The target was an alpha-glucosidase C-terminal domain-containing protein from Faecalibacillus, possibly represented here by a single domain: MTLGKYELIMKDDENIYAYKRLYKDEEMIVYCNFSNQEVSYDASILKNEKILIQNYEKHQKGTLKPYESIVFYQKSRA

The starting binder was a nanobody with this sequence: QVQLQESGGGLVQPGGSLRLSCAASGSISSFLIMGWYRQDPGKGRELVALIIGADFTDYAGSVKGRFTISRDNAKNTVYLEMSSLKPEDTAVYYCNALRRKGDRGREEFWGQGTQVTVSS

The site spanned a set of target strands and their neighboring loops. At its center, the nanobody's CDR1 and CDR3 packed against target Tyr17 and Phe34. On one side, CDR2 covered a largely hydrophobic strand surface and reached target Arg21, while framework Leu47 rested on target Tyr6. On the other, CDR3 hydrogen-bonded to the target segment from Asp13 to Ile16 and to target Asn36. Nanobody residues are numbered sequentially along the chain, and every mutation below was made in the nanobody.

All structures, and all gains, losses and ties in affinity, were computational estimates rather than measurements. Each candidate was built from and compared with the working design, meaning the best one found up to that point.

The first candidate, Y59W/R104S, was predicted to bind more weakly. Tyr59 in CDR2 had hydrogen-bonded to target Arg21 through its backbone, and Arg104 in CDR3 had only grazed target Asn15 and Ser35. The candidate could not be placed reliably on the target, so it was unclear whether the larger ring, the lost charge or both were responsible.

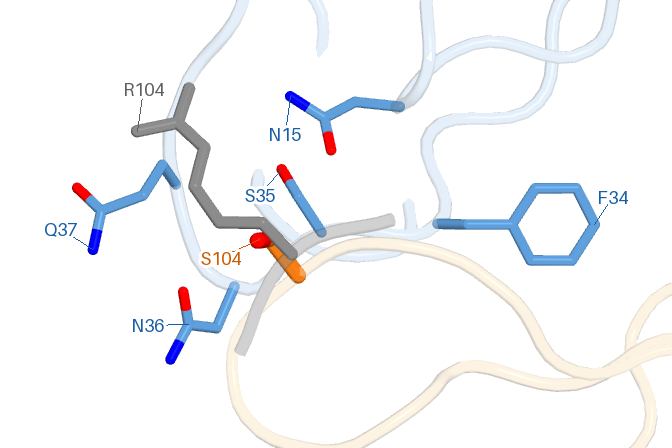
R104S is shown near target Asn15, Ser35 and Asn36, with the old side chain in gray, the new one in orange and target residues in blue. In every panel, a dashed line is a polar contact in that particular model; the description keeps to bonds found in a majority of the models.

With L98Y/R104E, predicted affinity decreased. Leu98 in CDR3 had packed against target Tyr17 and Phe34, where a bulkier, more polar tyrosine may have been hard to fit. Glutamate also reversed the charge at position 104, near an acidic target loop. Either could have mattered, but no dependable model of the complex emerged.

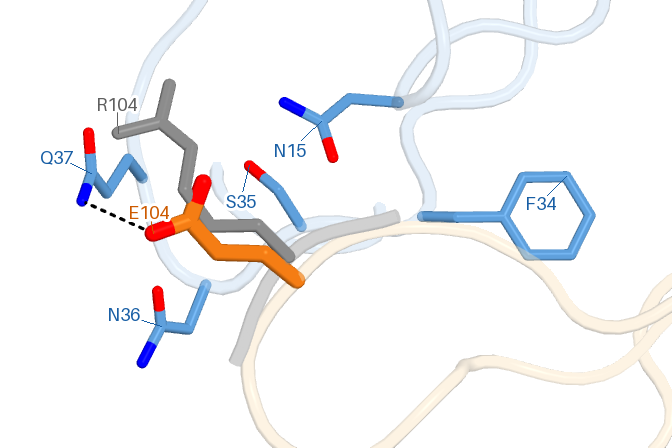
R104E is shown with target Asn15, Phe34, Ser35, Asn36 and Gln37.

F56Y was computed to be unfavorable. Phe56 in CDR2 had lain against target Met28, Ile53 and Val71, all nonpolar. Tyrosine adds only a hydroxyl, but burying that group without a hydrogen-bond partner is costly. This was a plausible explanation, although the candidate's binding geometry was uncertain.

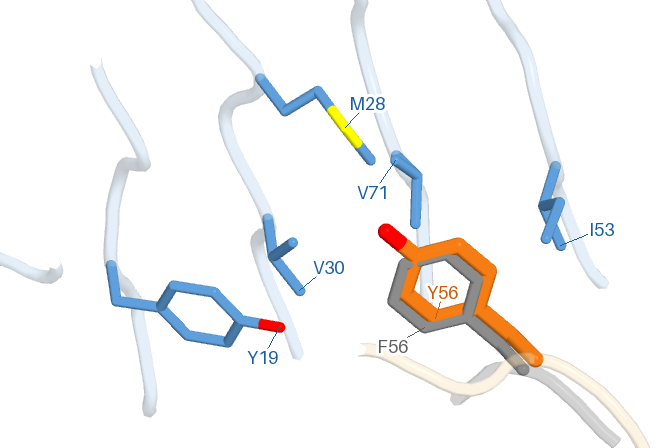
F56Y is shown among target Met28, Val30, Ile53 and Val71.

D103P left predicted affinity about the same. Asp103 in CDR3 had packed against target Asn36 and hydrogen-bonded to it through both side chain and backbone. Proline kept only the bond between the two backbones, which suggested that the aspartate side chain gave little net benefit. The mutation was not adopted.

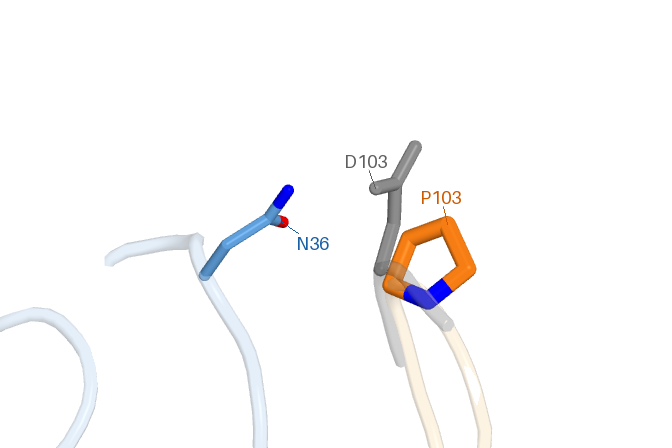
D103P is shown beside target Asn36.

G105T was expected to reduce affinity. The backbone of Gly105 in CDR3 had formed a hydrogen bond with target Asn15. Glycine can adopt backbone angles that a branched residue such as threonine resists, so the mutation may have distorted the loop or crowded the target. The model was too uncertain to tell which.

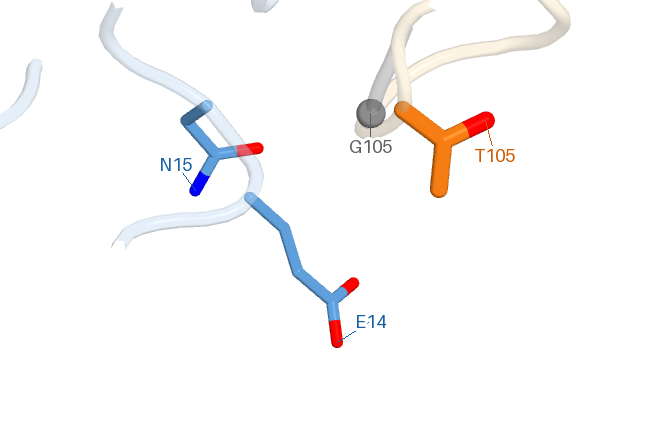
G105T is shown next to target Glu14 and Asn15.

Predicted binding was weaker for L32Y/R106A. Leu32 in CDR1 had packed on target Phe34. Arg106 in CDR3 had touched the same ring while hydrogen-bonding to the backbone of target Asp13, Glu14 and Ile16. Alanine cannot supply such side-chain bonds, and tyrosine added bulk, but with two mutations and no trustworthy placement, neither could be singled out.

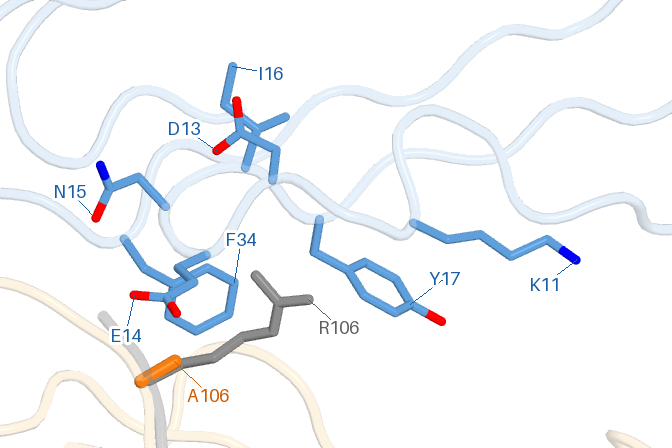
R106A is shown with target Asp13, Glu14, Ile16 and Phe34, with the variant laid onto the earlier design's pose.

L32S made no appreciable difference to predicted binding. The smaller, polar serine still touched target Phe34, although the nanobody's Arg106 lost its hydrogen bond to the backbone of target Asp13. This CDR1 position apparently did not need a large hydrophobic side chain. With nothing gained, the working design kept leucine.

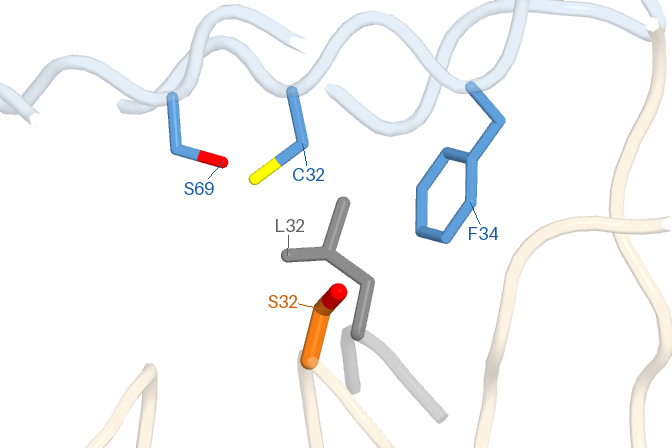
L32S is shown near target Cys32, Phe34 and Ser69.

The I33V/R100W candidate was predicted to bind more weakly. Ile33 in CDR1 had sat against target Tyr17, Cys32 and Phe34, and Arg100 in CDR3 against target Tyr67. One mutation trimmed a methyl group from the central cluster, while the other exchanged a flexible cation for a broad, rigid ring. The complex could not be modelled with confidence, and this pair alone did not reveal each mutation's share.

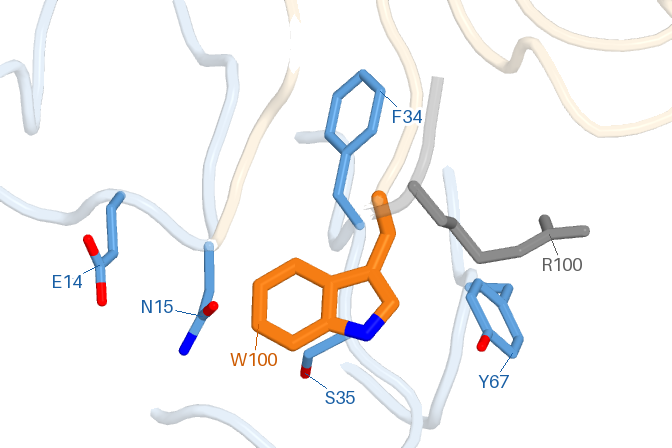
R100W is shown with target Asn15, Phe34, Ser35 and Tyr67.

R104K was computed to be neutral. Where arginine had merely brushed target Asn15 and Ser35, lysine formed a salt bridge with target Glu14. Exposed salt bridges often add little, because both partners give up interactions with water, and that may have applied here. Arginine stayed in the working design.

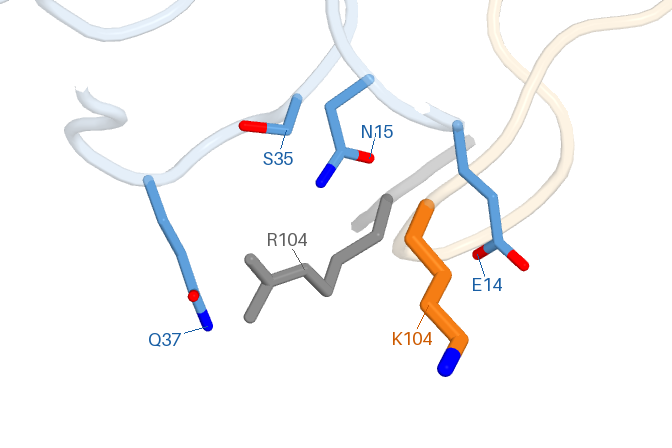
R104K is shown with target Glu14, Asn15, Ser35 and Gln37.

For F56D, predicted affinity decreased. The mutation replaced the ring covering target Met28, Ile53 and Val71 with a short, charged side chain, and no reliable binding geometry was found. Taken with F56Y, this suggested that the patch suited a fully nonpolar partner, with neither a hydroxyl nor a carboxylate.

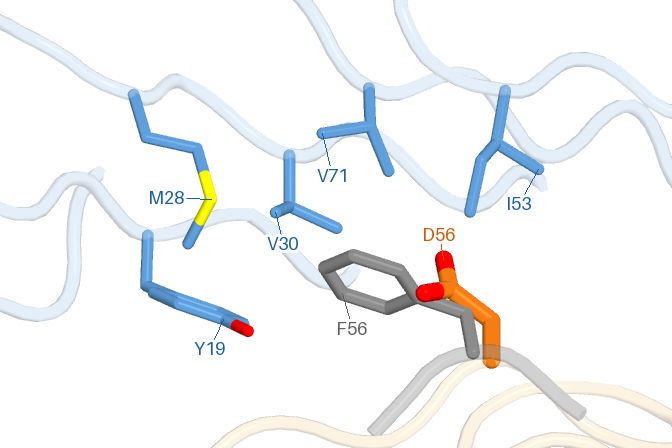
F56D is shown with target Met28, Val30, Ile53 and Val71, with the variant laid onto the earlier design's pose.

Predicted binding was essentially unchanged by Y59D. Aspartate preserved the hydrogen bond that tyrosine had made to target Arg21, as a backbone interaction allows. Elsewhere, the nanobody's Asp103 no longer packed on target Asn36. The aromatic ring at position 59 seemed dispensable, but the mutation brought no advantage and was set aside.

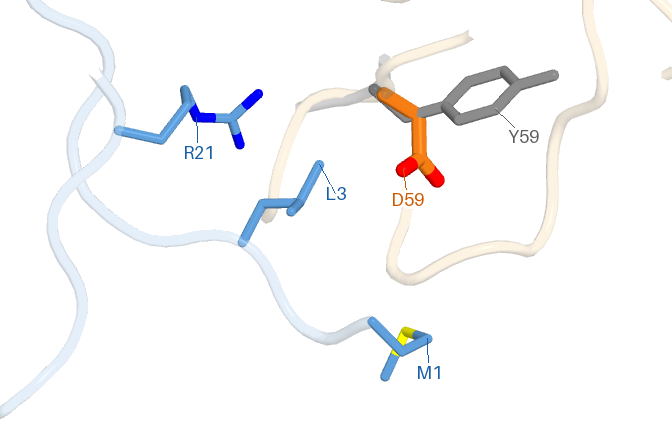
Y59D is shown near target Met1, Leu3 and Arg21.

R106K was expected to enhance affinity. Like arginine, lysine hydrogen-bonded to the backbone of target Asp13 and Ile16 and packed on target Phe34. It gave up the bond to target Glu14 and gained packing against target Asn15. Its compact ammonium group may have fitted among the loop's backbone carbonyls more easily than the flat guanidinium, while retaining the positive charge. R106K entered the working design.

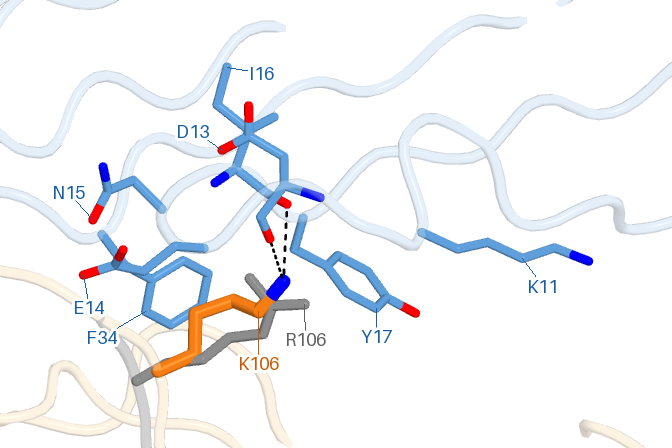
R106K is shown with target Asp13, Glu14, Asn15, Ile16 and Phe34.

When I33V was made in this new background, predicted affinity increased. Valine kept isoleucine's packing on target Tyr17 and Phe34 but not, in this model, on target Cys32. The nanobody's Lys106 gained contact with target Tyr17 and lost its bond to the backbone of target Ile16. A slightly smaller side chain may have let the central cluster settle, though the contacts gave no clear explanation. I33V was kept, and the result cast suspicion on the tryptophan in the earlier I33V/R100W pair.

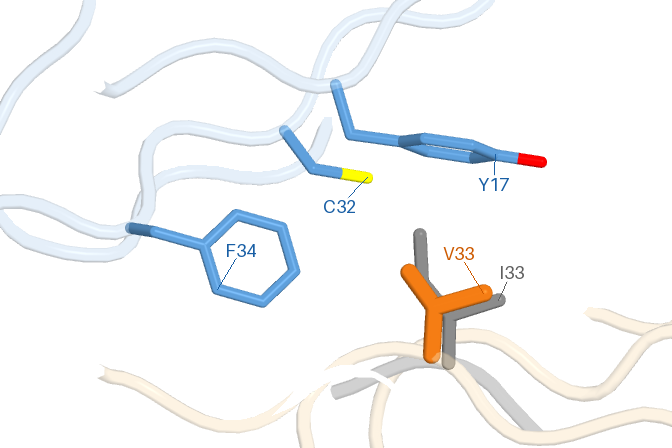
I33V is shown against target Tyr17, Cys32 and Phe34.

The D103G candidate was predicted to bind more tightly. Glycine shed aspartate's side-chain contacts with target Asn36 but retained the bond between their backbones, and the backbone of neighboring Gly102 gained a hydrogen bond to the same asparagine. The nanobody's Lys106 recovered its bond to target Ile16 and released target Tyr17. Since proline had also removed the carboxylate without any gain, glycine's flexibility was the likelier benefit, perhaps letting CDR3 follow the target loop more closely. D103G was carried forward.

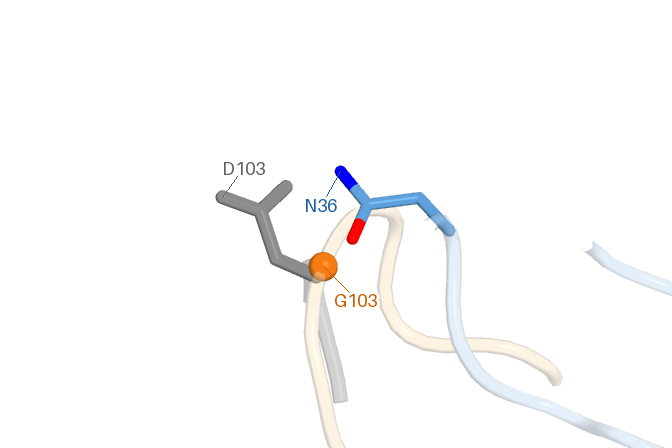
D103G is shown beside target Asn36.

R100W by itself was computed to be strongly unfavorable. Arginine had lain against target Tyr67, an arrangement that can combine aliphatic packing with attraction between a cation and an aromatic ring. With tryptophan, no credible placement remained. The indole may have been too bulky, or the charge may have been needed. Although the background had changed, this supported R100W as the liability in the earlier pair.

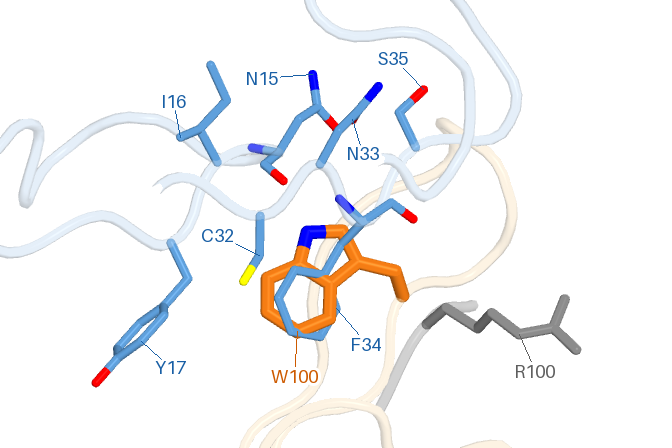
R100W is shown near target Asn15, Tyr17, Phe34 and Ser35, with the variant laid onto the earlier design's pose.

With S30G/G53N, predicted binding was stronger. Position 30 in CDR1 had no persistent contact with the target as either serine or glycine. In CDR2, Gly53 had likewise made none, whereas Asn53 hydrogen-bonded to target Ser69. The nanobody's Phe56 lost a contact with target Val30. The new bond between amide and hydroxyl offered a plausible reason for the gain, but neither mutation was tested alone, and S30G could have acted through loop shape. Both joined the working design.

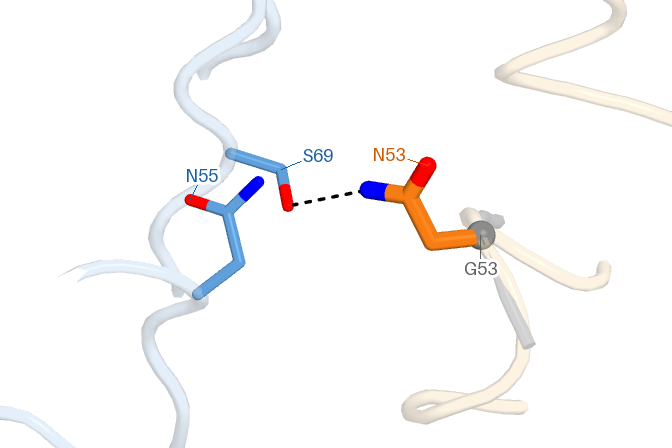
G53N is shown with target Asn55 and Ser69.

L98M had little effect on predicted affinity. Methionine packed on target Tyr17 and Phe34 as leucine had. In CDR2, Ile52 gained packing on target Cys32 and Asp58 on target Arg21, without an evident net benefit. Either aliphatic side chain seemed able to fill this central position, and leucine was retained.

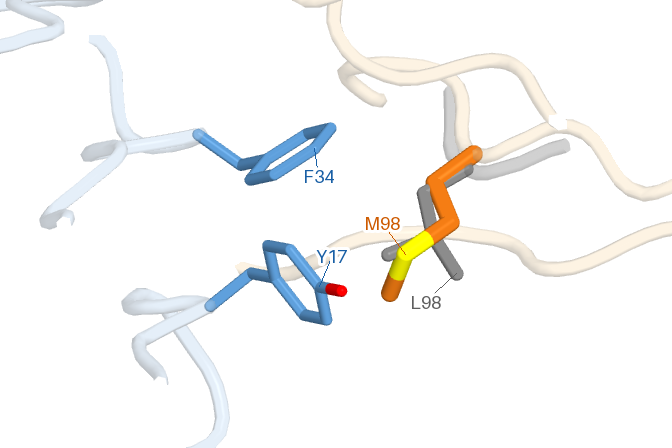
L98M is shown against target Tyr17 and Phe34.

The best design overall carried S30G/I33V/G53N/D103G/R106K. It was predicted to bind far more tightly than the starting nanobody, and its interface was modelled with confidence. Its sequence was: QVQLQESGGGLVQPGGSLRLSCAASGSISGFLVMGWYRQDPGKGRELVALIINADFTDYAGSVKGRFTISRDNAKNTVYLEMSSLKPEDTAVYYCNALRRKGGRGKEEFWGQGTQVTVSS

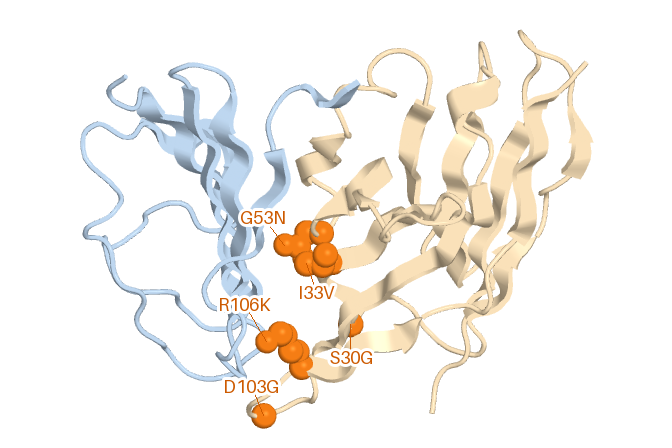
The whole final complex is shown with the target in pale blue, the nanobody in pale orange and the side chains that differ from the start as orange spheres.

For this target, the predictions favored modestly sized aliphatic side chains against its Tyr17 and Phe34, with valine at nanobody position 33 and leucine or methionine at 98. They favored phenylalanine at 56 over the target's Met28, Ile53 and Val71, and arginine at 100 against its Tyr67. Three unmutated nanobody residues also supported the modelled interface: Leu47 on target Tyr6, Leu50 on target Tyr19, and Asp58, which hydrogen-bonded to that tyrosine and formed a salt bridge with target Arg21.

Along the target's loops, the predictions favored lysine at nanobody position 106 to engage the backbone of Asp13, Glu14 and Ile16, and glycines at 103 and 105 for backbone hydrogen bonds to Asn36 and Asn15. Asparagine at 53, accompanied by glycine at 30, supplied a partner for target Ser69. Nanobody positions 32, 59 and 104 tolerated serine, aspartate and lysine respectively, and Arg104 itself reached target Glu14 in the final model. The predictions argued against polar or charged groups at 56, threonine at 105 and especially tryptophan at 100. Larger aromatics at 32, 59 and 98, and loss of the positive charge at 104 or 106, were disfavored only in paired mutations, so those warnings were less certain.